# Nanobody variants against a DUF3231 domain-containing protein

A tryptophan on one of the target's helices is the landmark of this site, surrounded by a mix of nonpolar and charged side chains. The target is a DUF3231 domain-containing protein from Bacillaceae, and the binder is a nanobody. All structures and changes in binding described here are predictions, not measurements.

Target sequence: MCNKNDEKNTISSSELGTLWLTYQEKTLILRVLEYFIAKADDQHAMNIMGGCWQELDHYVMQMEKIFESEGAAIPKGFTKKDVHLEAPKLYDNGFDIMFLRILKEVSCTSYKFNCLKL

Starting nanobody: ELQLVESGGGLVQAGGSLTVSCAASGFTLSSYYAGWSRQAPGKERELVAMILYFGFKKYADTVEGRFTISRDNAKNTLYLQMNSLKPEDTAMYYCVAVDPSGDARKVEEYDYWGQGTQVTVSG

Structure prediction before any mutation:
Amino acid sequence: MCNKNDEKNTISSSELGTLWLTYQEKTLILRVLEYFIAKADDQHAMNIMGGCWQELDHYVMQMEKIFESEGAAIPKGFTKKDVHLEAPKLYDNGFDIMFLRILKEVSCTSYKFNCLKL
Amino acid sequence: ELQLVESGGGLVQAGGSLTVSCAASGFTLSSYYAGWSRQAPGKERELVAMILYFGFKKYADTVEGRFTISRDNAKNTLYLQMNSLKPEDTAMYYCVAVDPSGDARKVEEYDYWGQGTQVTVSG
Repeated sequence: MCNKNDEKNTISSSELGTLWLTYQEKTLILRVLEYFIAKADDQHAMNIMGGCWQELDHYVMQMEKIFESEGAAIPKGFTKKDVHLEAPKLYDNGFDIMFLRILKEVSCTSYKFNCLKL
Repeated sequence: ELQLVESGGGLVQAGGSLTVSCAASGFTLSSYYAGWSRQAPGKERELVAMILYFGFKKYADTVEGRFTISRDNAKNTLYLQMNSLKPEDTAMYYCVAVDPSGDARKVEEYDYWGQGTQVTVSG
């Protein structure tokens, strides 16, 4: 029994579909973080959320590289145009961090925000 | 008439401080990623600091803790406060801006560049 000519691993169509869904989720979370950061009055919260944004943006960048290496189009995802940063703040202080913590706990992905400490 | 105009460069002794500023006209800085790129003689341009449209600030490792970027949205003006200056900070400093839908990770792909202001650190 031998592995049939699998010297180079290519991503399967089901793996590409899972990557697509993950990309939608992570770009959505980026847009939420951007709104939270824009409305934050507390510098400590801004720094925590900024760290989360950087970690996630890097992860999104890695997903984009995978799409490109497979010859697939990078999905649209969620962009700046999906959020109005000028809208008034819709929540009290502390909601932003708790929302991100809860989202991390119920996410279908294994990504963990190392920046969140509650 | 989209312009970025830098000012405030000059000669300063090592260990000193300097603030450079960038006035934007023809567009709203707070809608863009805005920042500072520098180029020393014989070297490639490097991103020094960036303030993202949602307010988050990023710095090059070489200046973290010493430089502070800020933006005054009412004046449509970007600032870079440079403290604890070193001779290796000597460079032409350019104000840069990019549409957030672009890749702000690459300096040479910025949509707008100013003409630059020289910062020279002696000693």

Numbering runs sequentially along each chain, without an antibody scheme. Each mutant is made from the current lead, initially the starting nanobody, and every edit is to the binder.

## 1. Ser31Tyr and Gly55Lys

Ser31 in CDR1 makes a backbone hydrogen bond to target Lys80, and Gly55 in CDR2 grazes target Met46. We'd expect this mutant to bind more weakly than the current lead. It has no reliable pose; either larger side chain may be hard to accommodate.

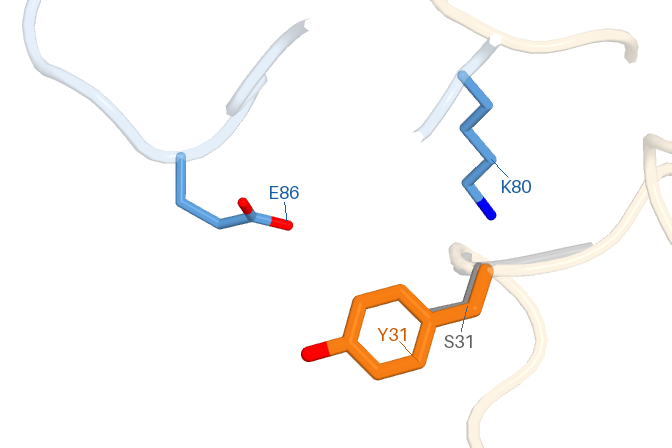
Ser31Tyr overlaid on the earlier pose, with the old side chain gray, the new one orange, and target Lys80 and Glu86 blue. In every panel, a dashed line is a polar contact in that particular model; only those that persist from model to model count as bonds in the text.

## 2. Phe54Arg

Phe54 in CDR2 rests against target Glu34, Ile37 and Trp53, and its backbone hydrogen-bonds to that of target Ala38. The edit probably brings a large loss in affinity. No convincing pose emerges, which suggests that a flexible, charged chain cannot replace the ring, even with a glutamate nearby.

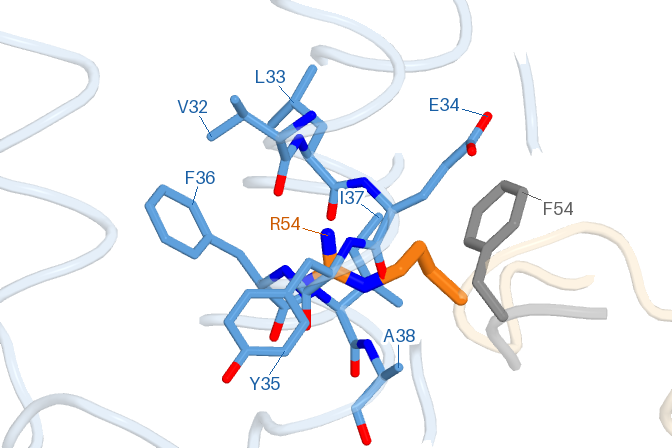
Phe54Arg overlaid on the earlier pose, with target Glu34, Ile37 and Ala38.

## 3. Phe54Leu

Leucine replaces the same ring against target Glu34, Ile37 and Trp53. The predicted consequence for complex formation is a large loss. The mutant cannot be placed with confidence. Hydrophobicity alone seems insufficient, perhaps because leucine lacks the ring's broad, flat face.

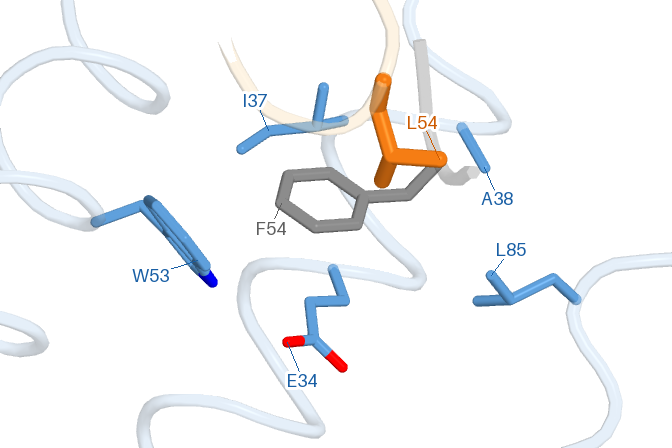
Phe54Leu with target Glu34, Ile37 and Trp53.

## 4. Tyr53Arg and Phe54Glu

Binder Tyr53 hydrogen-bonds to target Glu34 and lies against it, Lys80 and Leu85; Phe54 covers the adjoining patch. The modelled interface is far worse than the current lead's. The pose is uncertain, but two rings are gone, and the new glutamate may repel target Glu34.

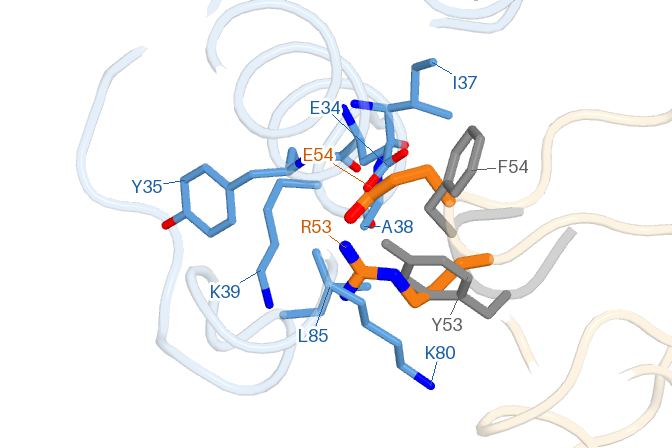
Tyr53Arg and Phe54Glu overlaid on the earlier pose, with target Glu34, Ile37, Lys80 and Leu85.

## 5. Ser31Met and Tyr53Phe

Both original residues contact target Lys80, and Tyr53 also hydrogen-bonds to target Glu34. We'd expect much weaker binding than the current lead's. With no dependable structure, the missing hydroxyl and the bulkier methionine both remain possible causes.

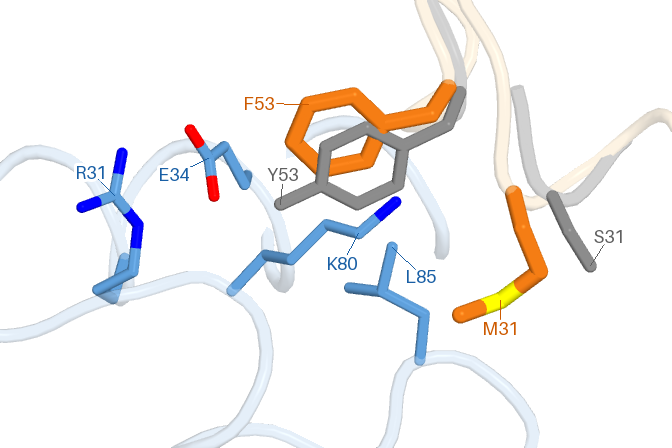
Tyr53Phe and Ser31Met with target Arg31, Glu34, Lys80 and Leu85.

## 6. Leu52Tyr and Phe54Arg

Leu52 and Phe54, both in CDR2, lean on target Trp53. The likely result is a steep drop in affinity. No clear binding mode appears. Phe54Arg is very costly alone, so this pair says little about tyrosine at position 52.

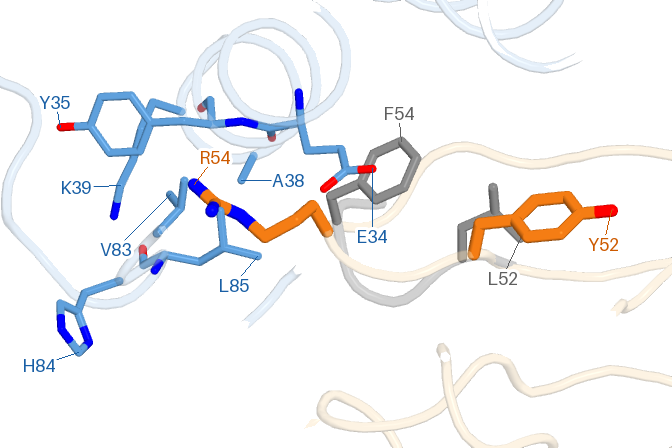
Phe54Arg and Leu52Tyr overlaid on the earlier pose, with target Glu34, Ala38 and Leu85.

## 7. Phe54Lys

Lysine takes the ring's place beside target Glu34, Ile37 and Trp53. Complex formation is predicted to suffer badly. The pose is unresolved; as with arginine, a charged chain probably suits this largely nonpolar patch poorly.

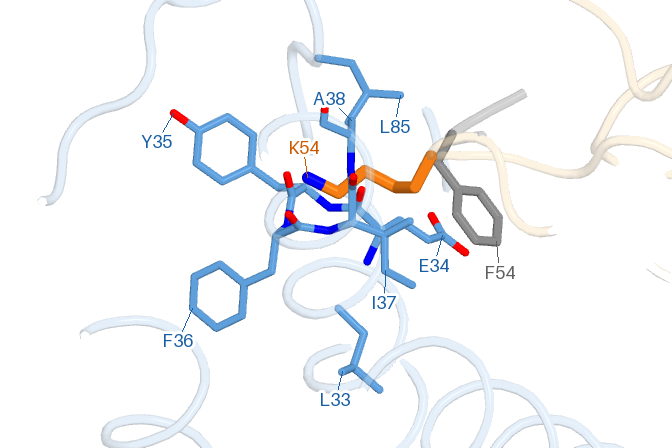
Phe54Lys overlaid on the earlier pose, with target Glu34, Ile37 and Ala38.

## 8. Phe56Tyr and Asp103Tyr

Phe56 in CDR2 lies over target Gly50 and Gln54, while Asp103 in CDR3 has no consistent partner. The interface is likely better than the current lead's, and both edits carry forward.

Tyr56 keeps the packing and adds a hydrogen bond to target Gln54. Tyr103 makes no lasting contact here, and binder Arg105 loses its packing against target Met61. The added bond plausibly explains the gain, though neither edit is tested alone.

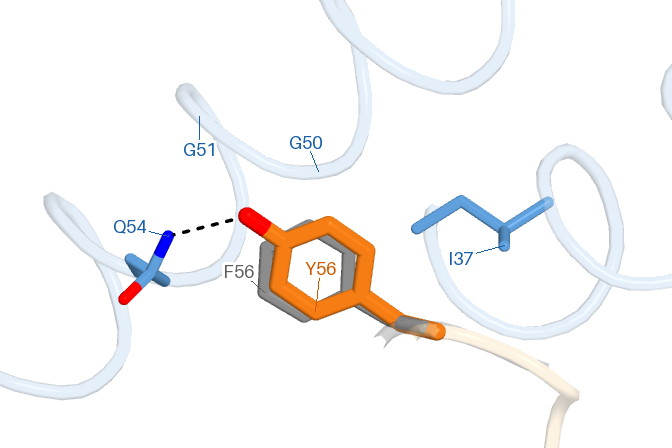
Phe56Tyr with target Gly50, Gly51 and Gln54.

## 9. Phe54Val and Tyr56His

Phe54 still meets target Glu34, Ile37 and Trp53, and Tyr56 contacts target Gly50 and Gln54. Binding is expected to be far weaker than the current lead's. No trustworthy pose results. Valine may leave the patch underfilled, and histidine may not reach as far as tyrosine's hydroxyl.

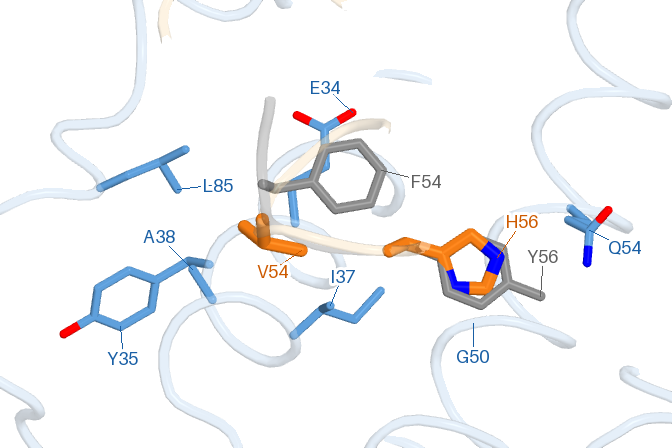
Phe54Val and Tyr56His overlaid on the earlier pose, with target Glu34, Ile37, Gly50 and Gln54.

## 10. Tyr33Phe and Phe54Ala

Tyr33 in CDR1 only brushes target Trp53, whereas Phe54 presses against it. This pair probably costs a great deal of affinity. Its contacts cannot be assigned. Removing the Phe54 ring could account for the loss, leaving the effect of Tyr33Phe unknown.

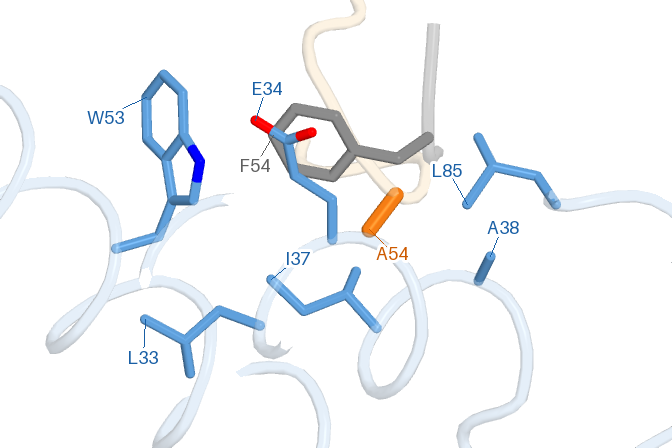
Phe54Ala overlaid on the earlier pose, with target Glu34, Ile37 and Trp53.

## 11. Phe54Lys with Tyr56 and Tyr103 present

Lysine again replaces the ring that touches target Glu34, Ile37 and Trp53. The computed effect on complex formation is a large loss. Again no pose is reliable, so the inherited tyrosines apparently cannot make up for the ring.

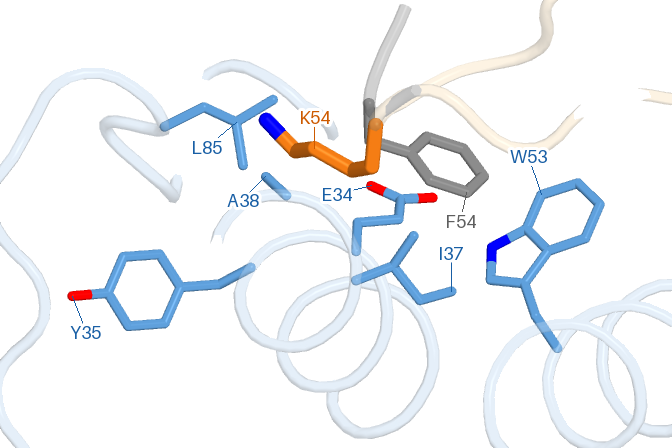
Phe54Lys overlaid on the earlier pose, with target Glu34, Ile37 and Trp53.

## 12. Ser31Asp and Ser101Asp

Ser31 has its backbone hydrogen bond to target Lys80, and Ser101 in CDR3 has no stable contact. The predicted interface improves on the current lead's, and both edits are kept.

Asp31 forms a salt bridge with target Lys80, while Asp101 lightly touches target Thr79 and Lys80. Negative charge around the lysine probably helps, but each aspartate's share is unknown.

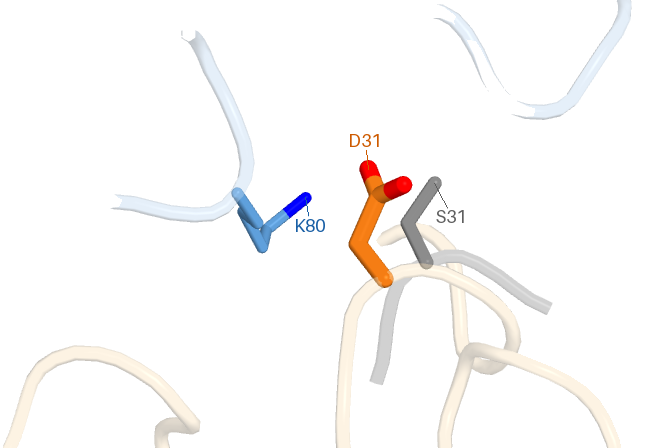
Ser31Asp with target Lys80.

## 13. Leu52Ile and Tyr53Pro

Leu52 sits against target Trp53, and binder Tyr53 engages target Glu34, Lys80 and Leu85. We'd expect binding to fall far below the current lead's. The mutant finds no well-defined pose. Proline removes the ring and constrains the backbone, and isoleucine branches closer to the main chain, so either could distort CDR2.

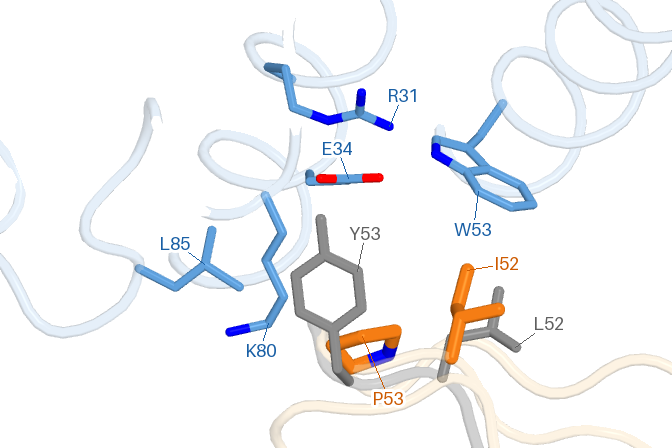
Tyr53Pro and Leu52Ile with target Glu34, Trp53, Lys80 and Leu85.

## 14. Tyr33His

In the current lead, Tyr33 is packed against target Trp53. The edit probably brings a gain in affinity, and it carries forward. His33 only skims the tryptophan, so the contacts do not explain the improvement.

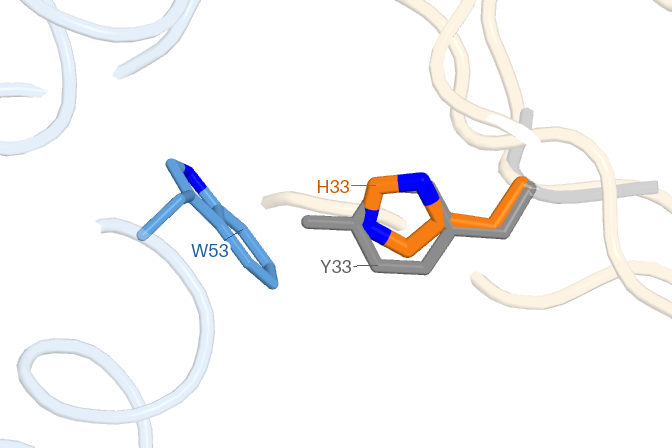
Tyr33His with target Trp53.

## 15. Tyr53Trp and Pro100Tyr

Tyr53 hydrogen-bonds to target Glu34 and touches target Lys80 and Leu85; Pro100 in CDR3 rests on the same lysine. Complex formation is predicted to be about unchanged, and the current lead stays.

The binder's new Trp53 retains the packing and reaches target Val83, but lacks the hydrogen bond. Tyr100 contacts target Trp53, hydrogen-bonds to target Arg31 and makes a backbone hydrogen bond to target Lys80. Elsewhere, binder Lys58 gains a hydrogen bond to target Gln54, while binder Arg105 loses its salt bridge to target Asp57. These and other shifts may cancel out.

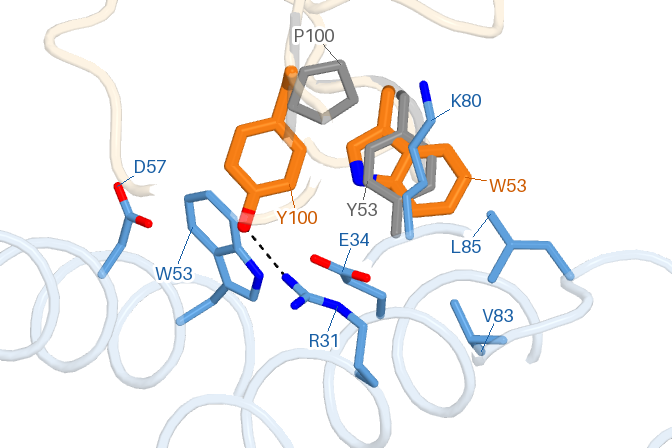
Tyr53Trp and Pro100Tyr with target Arg31, Glu34, Trp53, Lys80 and Val83.

## What this target wants

The best design is mutant 14, which carries Ser31Asp, Tyr33His, Phe56Tyr, Ser101Asp and Asp103Tyr. It has a confidently modelled interface and is predicted to bind far better than the start.

Final sequence: ELQLVESGGGLVQAGGSLTVSCAASGFTLSDYHAGWSRQAPGKERELVAMILYFGYKKYADTVEGRFTISRDNAKNTLYLQMNSLKPEDTAMYYCVAVDPDGYARKVEEYDYWGQGTQVTVSG

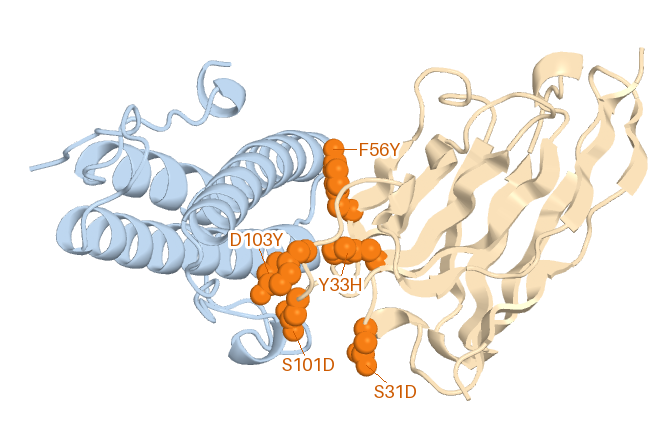
The final complex, with the target pale blue, the binder pale orange and side chains that differ from the start as orange spheres.

The predictions favor an aromatic CDR2. Binder Phe54 covers target Glu34, Ile37 and Trp53, with nonpolar Leu52 alongside. Binder Tyr53 and Tyr56 combine packing with hydrogen bonds to target Glu34 and Gln54, respectively. Tryptophan is tolerated at binder position 53, at least together with Pro100Tyr.

They also favor acidic residues near target Lys80. In the final model, binder Pro100 and Asp101 hold that lysine, although the Asp31 salt bridge is no longer among the main contacts. Binder Tyr103 now lies against target Glu64 and Ile74, and binder Arg105 forms salt bridges with target Asp57 and Glu64. Histidine is preferred to tyrosine at binder position 33.

Above all, the predictions argue against charged or aliphatic replacements for Phe54; other aromatics there are untested. Arginine, proline and phenylalanine at binder position 53 also warrant caution, though each appears only alongside a second edit.